# Editing a minibinder against RNA 2',3'-cyclic phosphodiesterase

The target was RNA 2',3'-cyclic phosphodiesterase from Usitatibacter.

Target sequence: MARLFFALRPSAPALAALAALGESLARQSGGRAVPAAKIHLTLAFLGEVEPQRVAMARGAADAVGSERFEARCDQVGSFRGAGVAWAGMSEMPAGLVRLAASLAARLRDAGFVLETRPFVPHLTLVRRVERAVPVTPIAPIAWTMEGFSLVESDLRSGRYVERGSWGGKQGTR

Starting binder: PEFEEYDPSELNANQSMLLQMAIEQLYDGEDEDEESPKGRSYFWDDDGNDFVYDLRTKKLFKKKQ

Folding the sequences together gives this model.
């Protein structure tokens, strides 16, 4: 069984800015910053997937169209009930909404069971928050989103392992 | 049982973000709640709603009021 999810990663400069923000929020909240290597925007969770079904997940993603759009994180906040602090978007890019919806539709067509929660894009920056971070505007962190990845969470190593990628500025096939 | 299955499409925006963060904790092995089985995450909102998510079944449960 492989624990899989689809995600977007910020550009290298945006990722560095988000990681620095996460360190600042960790100091403010008493929490633990998410390592830069694990900062991401989740598109869909697949849960535990049998190895023979991973190709079906890739096939679903192959059918999703590529689209460039700008992402802009302009606020932070926290949820005490989950012990996390996050960076969010006051306005969701239409391209991001289309990407998430298209991916979910293709995955369901391929037989994957997905939760139907409303899509609210954000990036988790801090875990084990002890003190609340109120919803607060920030100097925007922006980047161009050009593609997405299939990621495996390897609990034994504590690492994310990329199992596929789609789209991008160049090299998309 | 105190919890009953809940349709995730009925979640509001804050609850949806909470659910995603609860699932992410399971992906990172952060499910340290001794009262919950492994692969389950407990979370709550500021309005007094309590939830449990089960990664294996992909089902959401909400505590009865």
């Amino acid at each position: 069984m492989a624990r899989l999810f689809f995600a977007l990663r910020p550009s290298a400069p945006a990722l560095a800015a988000l990681a620095a923000l996460g360190e600042s929020l960790a100091r403010q909240s008493g929490g633990r910053a998410v390592p830069a290597a694990k900062i991401h925007l989740t598109l869909a969770f697949l849960g535990e997937v049998e190895p023979q079904r991973v190709a079906m997940a890739r096939g679903a993603a192959d059918a999703v169209g590529s689209e460039r759009f700008e992402a802009r994180c302009d606020q932070v906040g926290s949820f005490r009930g989950a012990g996390v602090a996050w960076a969010g978007m006051s306005e969701m890019p239409a391209g991001l909404v289309r990407l998430a919806a298209s991916l979910a539709a293709r995955l369901r067509d391929a037989g994957f069971v997905l939760e139907t929660r409303p899509f609210v894009p954000h990036l988790t920056l801090v875990r084990r928050v002890e003190r609340a971070v109120p919803v607060t505007p920030i100097a925007p962190i922006a980047w161009t989103m050009e593609g997405f990845s299939l990621v495996e969470s390897d609990l034994r190593s504590g690492r994310y392992v990329e199992r596929g990628s789609w789209g991008g500025k160049q090299g998309t096939r | 049982p105190e919890f009953e299955e809940y349709d995730p499409s009925e979640l509001n925006a804050n609850q949806s973000m909470l659910l995603q963060m609860a699932i992410e904790q399971l992906y990172d092995g952060e499910d340290e709640d001794e009262e919950s089985p492994k692969g389950r995450s407990y979370f709550w909102d500021d309005d007094g709603n309590d939830f449990v998510y089960d990664l294996r079944t992909k089902k959401l449960f909400k505590k009865k009021q």

All structures and outcomes here are computed predictions, untested by experiment.

## L19I, E24W and L26F

On the binder's helix, L19 lay against target R117, E24 hydrogen-bonded to target T42 and T124, and L26's backbone bonded to target R3. The variant ranked far below the starting design. W24 pressed against target T42, F45 and H122 without those threonine bonds, while I19 and F26 only grazed the target. Crowding a polar site probably hurt, though the blame could not be divided among the edits.

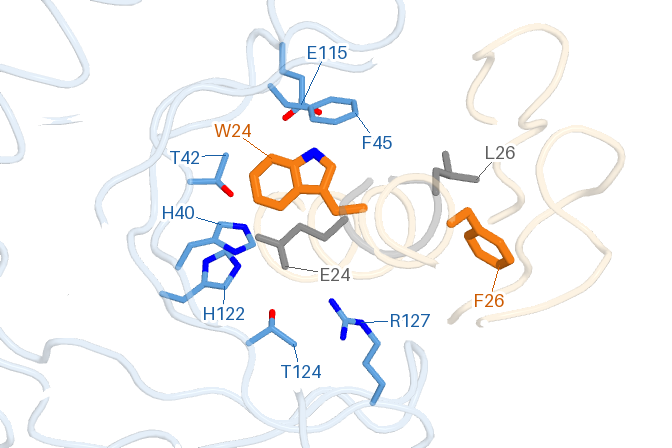
E24W and L26F, with old side chains gray, new ones orange and target residues, including T42, F45 and H122, blue. The close-ups each come from a single predicted structure, whose polar contacts are dashed; the text follows the consensus of the predictions, so the two can differ.

## P8R, N14D and I23R

Binder loop residue P8 touched target R117, while helix residues N14 and I23 met target F79 and F45, respectively. This combination came out behind in the prediction. Both arginines formed salt bridges with target E115, but D14 left target F79, and binder S9 and S16 lost hydrogen bonds. The added charge pairs apparently could not repay those losses.

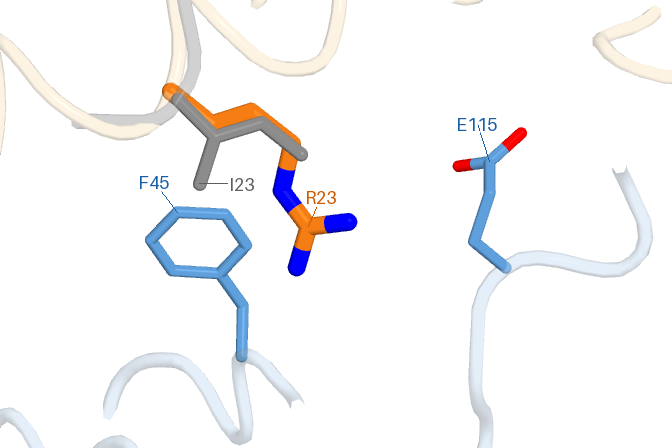
I23R beside target F45 and E115.

## M21Y

The binder's helical M21 nestled among target F79, V84, W86 and H122. Tyrosine scored below it. Of those partners, Y21 kept only V84, suggesting that a rigid ring could not follow a pocket that flexible methionine filled.

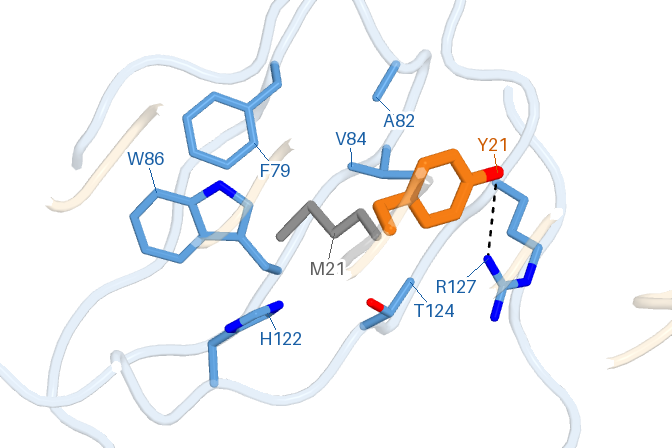
M21Y among target F79, V84, W86 and H122.

## L11E, L26R and E30H

In the binder's loops, L11 skimmed target R117 and P118, and E30 paired with target R128. Binder L26 held target R3 through its backbone. The variant was inferior by the score. E11 reached target R117, but H30 lost the salt bridge and R26 brought positive charge near target R3. Poorer charge matching was a plausible cause.

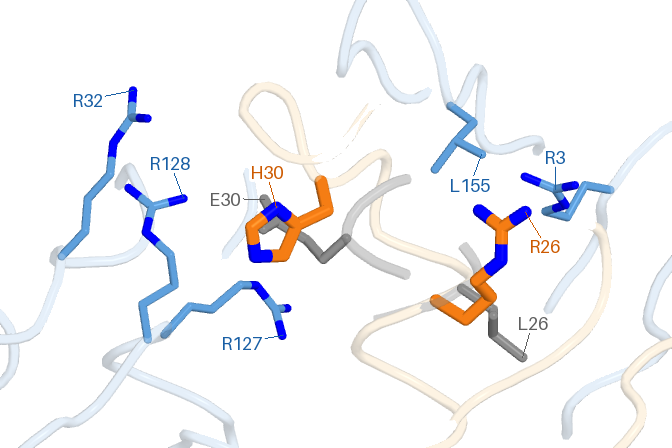
E30H and L26R with target R3, R127 and R128.

## L26Y, E32F and K58R

Binder L26 bonded to target R3, loop residue E32 paired with target R128, and strand residue K58 hydrogen-bonded to the backbone of target L46 and V113. The variant ranked about level with the start, which remained the running best. Y26 added hydrogen bonds to target R3 and E48, and R58 a salt bridge to target E115. Lost contacts at binder positions 32 and 55 may have offset these gains.

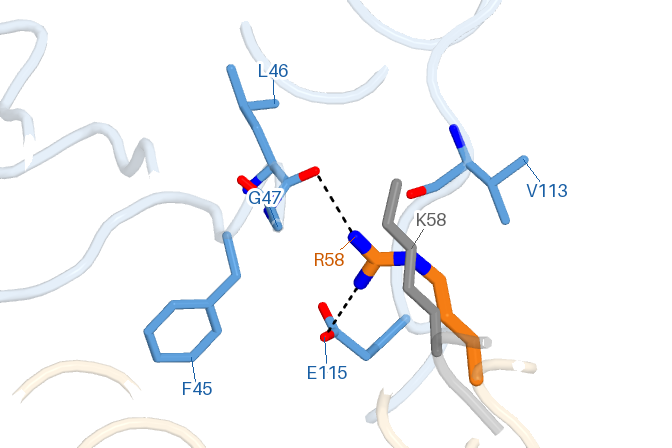
K58R near target L46, V113 and E115.

## N14A, Q25E and E30L

Binder N14 touched target F79, helical Q25 bonded to target A82's backbone, and E30 paired with target R128. The prediction hardly moved. A14 still met target F79, and L30 rested on target R127. The polar links at binder positions 25 and 30 disappeared, so neither seemed essential.

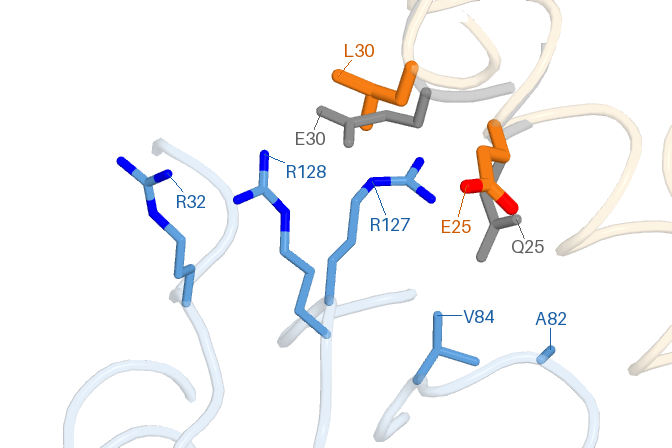
Q25E and E30L with target A82, R127 and R128.

## L19V

L19, on the binder's helix, leaned against target R117. Valine came out ahead in the prediction, and this variant became the running best. V19 kept that contact, while binder L11 gained target R117 and binder F43 gained target A82. Other contacts slipped, including binder N14's with target F79. The shorter side chain may have let its neighbours settle, but the contacts offered no clear explanation.

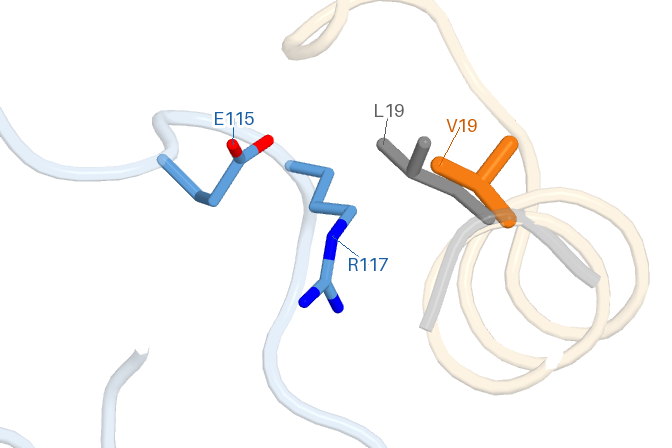
L19V beside target E115 and R117.

## S16K, I23A and L26V

Along the binder's helix, S16 hydrogen-bonded to target P118's backbone, I23 covered target F45, and L26 bonded to target R3. The variant scored far below the running best. It could not be placed reliably on the target, leaving its contacts unknown. Lysine may have been too long for serine's site, or alanine too short to cover the ring.

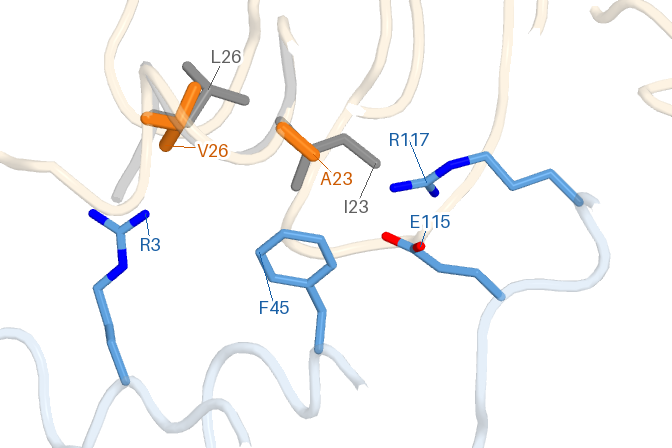
L26V and I23A with target R3 and F45.

## Q20E

The binder's helical Q20 lay against target F45, R117 and H122, hydrogen-bonding to the arginine. Glutamate scored about the same and was not kept. It made a salt bridge with target R117, while binder E24 traded its bond to target T42 for one to H40. The cost of stripping water from a charge perhaps cancelled the attraction.

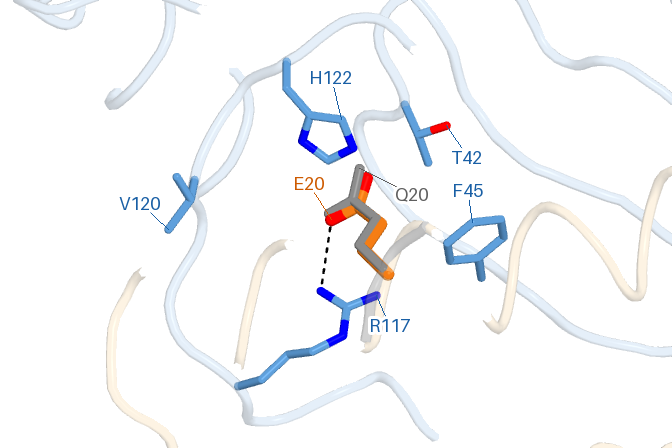
Q20E among target F45, R117 and H122.

## E24I

Binder E24 hydrogen-bonded to target T42 and T124 and touched F45. Isoleucine was expected to make a weaker binder. It contacted target F5, H40 and F45, but its side chain could not hydrogen-bond. As with tryptophan, nonpolar contact seemed a poor substitute here.

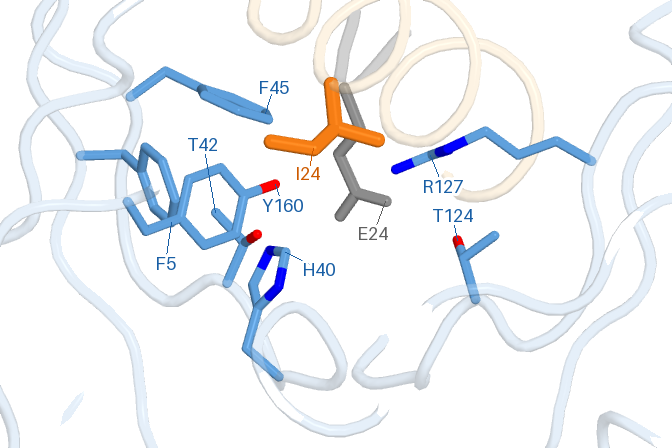
E24I among target F5, H40, T42, F45 and T124.

## E24Q, Y27L and K58Q

Binder E24 bonded to target T42 and T124, while helical Y27 spread across target R3, L4, F5, F45 and S153. Binder K58 held the backbone of target L46 and V113. The variant ranked higher, and all three edits joined L19V in the running best.

Q24 hydrogen-bonded to target H40 and T42. L27 fitted against target R3, F5, F45 and G47, its backbone bonding to R3 and S153, while Q58 made only glancing contact. An amide can both donate and accept hydrogen bonds, which may have suited the polar site, and leucine may have fitted more easily than tyrosine. No edit was tested alone, so the credit belonged to the set.

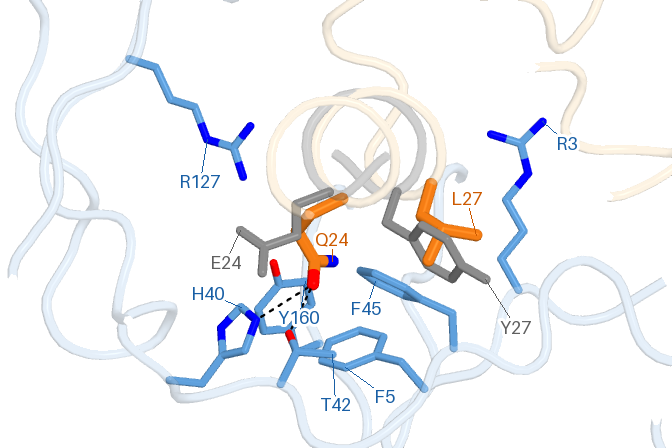
Y27L and E24Q with target R3, F5, H40, T42 and F45.

## N14D, Q20E and S36G

Binder N14 touched target F79, Q20 bonded to target R117, and loop residue S36 had no lasting partner. The variant roughly tied with the running best and was set aside. D14 kept its contact, E20 formed a salt bridge with target R117, and G36 stayed unengaged, so the fit was probably little altered.

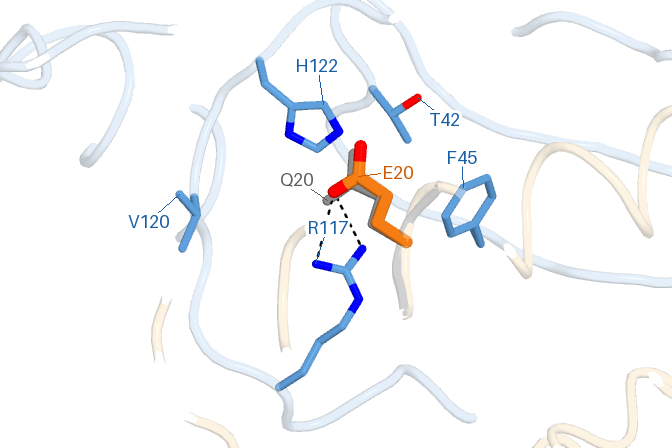
Q20E with target T42, F45, R117 and H122.

## Q24V, D28R and L55W

Binder Q24 bonded to target H40 and T42. Farther along the helix, D28 paired with target R127 and hydrogen-bonded to S153 and Y160, while binder loop residue L55 touched target R3 and E48. The variant fell far behind in the prediction, and no dependable binding arrangement emerged. Valine lacked glutamine's polar tip, and R28 would likely have repelled target R127, though neither effect was isolated.

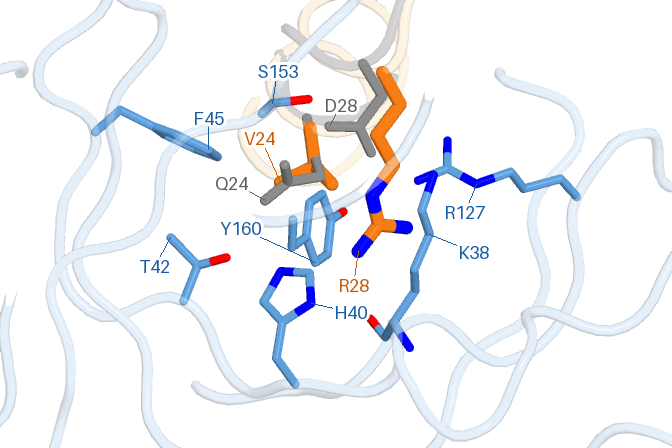
D28R and Q24V, laid onto the earlier design's pose, with target H40, T42, R127 and Y160.

## Q20E on the updated binder

Binder Q20, now with Q24 a turn away, touched target T42, F45, R117 and H122. Glutamate again left the ranking essentially unchanged and was not retained. It hydrogen-bonded to target T42 and paired with R117, illustrating that extra polar contacts need not improve a design.

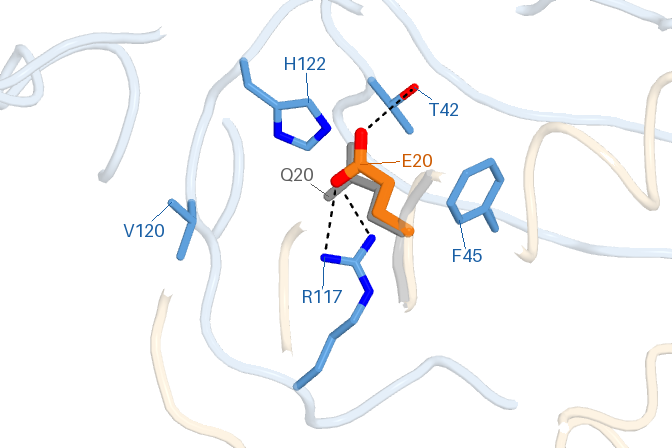
Q20E near target T42 and R117.

## R56K

R56, in a binder loop, only brushed target E48. Lysine scored on a par with it, and arginine stayed. K56 kept the same charge and faint contact, as might be expected of a peripheral position.

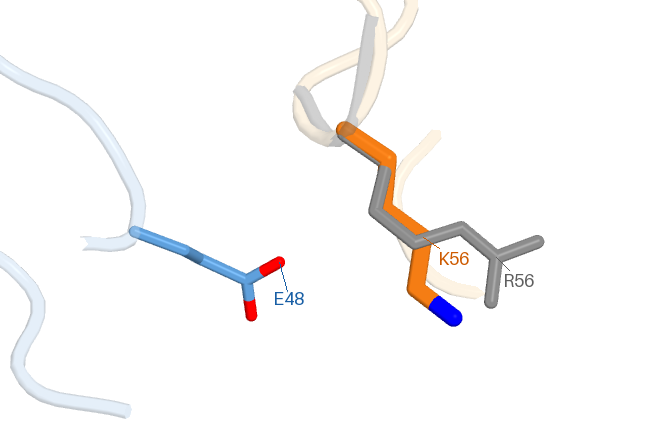
R56K beside target E48.

## L18M, E32D and W44S

The binder's helical L18 touched target F79, E32 now lacked a steady partner, and strand residue W44 bonded backbone to backbone with target G81. The variant came out about even, leaving the running best in place. M18 extended to target G81 and A82, and D32 paired with target R128 as binder E30 let go. S44 lost the backbone bond, so gains and losses plausibly balanced.

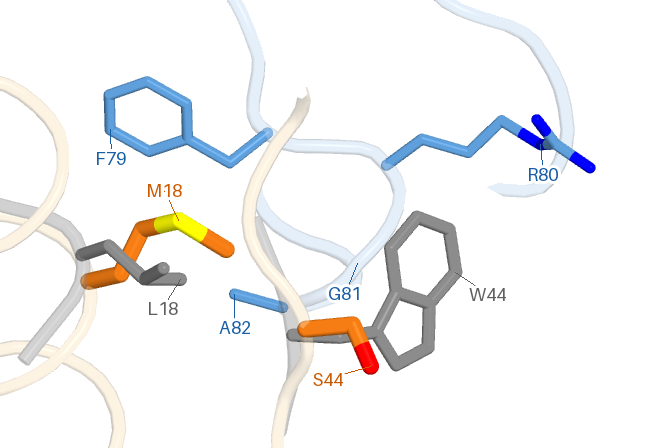
L18M and W44S along target F79, R80, G81 and A82.

## N14D

Binder N14 rested on target F79. Aspartate made no appreciable difference to the score and was not adopted. D14 kept the contact, suggesting that this position tolerated a charge.

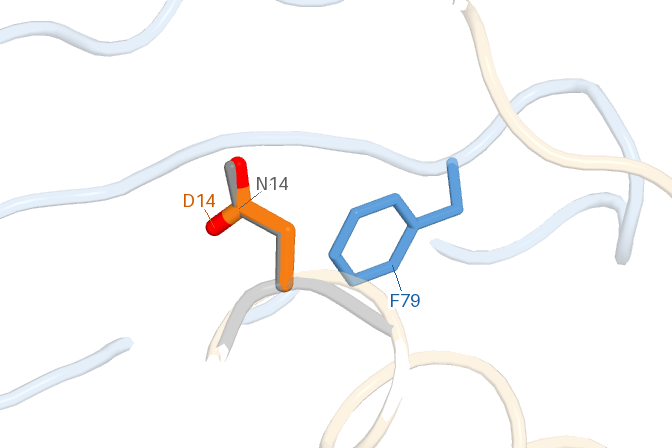
N14D beside target F79.

## Q20M

Binder Q20 touched target T42, F45 and H122 and hydrogen-bonded to R117. Methionine ranked alongside it, so glutamine remained. M20 lay against target F45, R117 and H122 without the hydrogen bond. Together with the glutamate variants, this implied that filling the space mattered more than polarity.

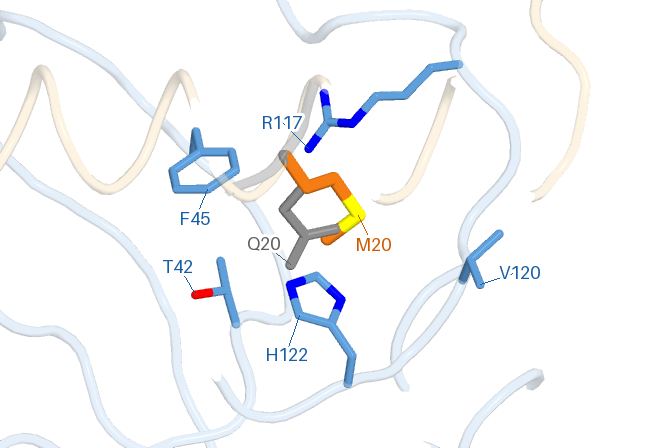
Q20M among target F45, R117 and H122.

## The binder with L19V, E24Q, Y27L and K58Q

The best design overall carried these four edits, ranked above the start and had a confidently predicted interface.

Final binder: PEFEEYDPSELNANQSMLVQMAIQQLLDGEDEDEESPKGRSYFWDDDGNDFVYDLRTQKLFKKKQ

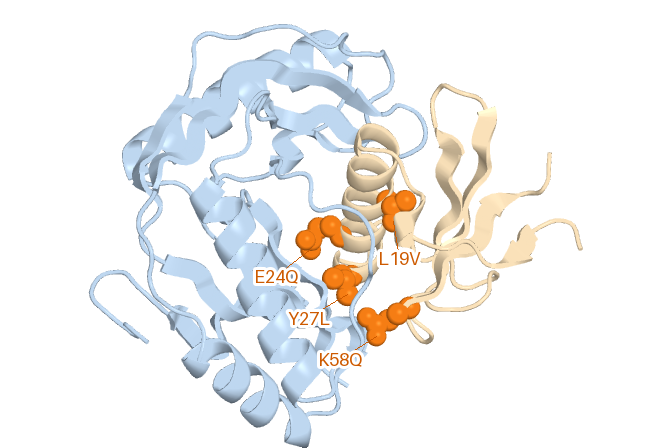
The final complex, with the target pale blue, the binder pale orange and the side chains changed by L19V, E24Q, Y27L and K58Q as orange spheres.

## What this target wants from a binder

The predictions favored a helix with methionines at binder positions 17 and 21 against target F79, W86 and H122, although M17 was never varied. They preferred valine to leucine at 19 and a hydrogen-bonding side chain at 24, near target H40 and T42. Glutamine there did best in company with binder L27 and Q58. The best design also kept small, polar S16 by target P118, nonpolar I23 on target F45 and acidic D28 by target R127. Binder position 20 accepted glutamine, glutamate or methionine, and positions 14 and 56 tolerated conservative edits.

The clearest things to avoid were tyrosine at binder position 21 and nonpolar replacements at 24. Combined edits also argued, less certainly, against lysine at 16, alanine at 23, and positive charge at 26 or 28 facing the target's arginines.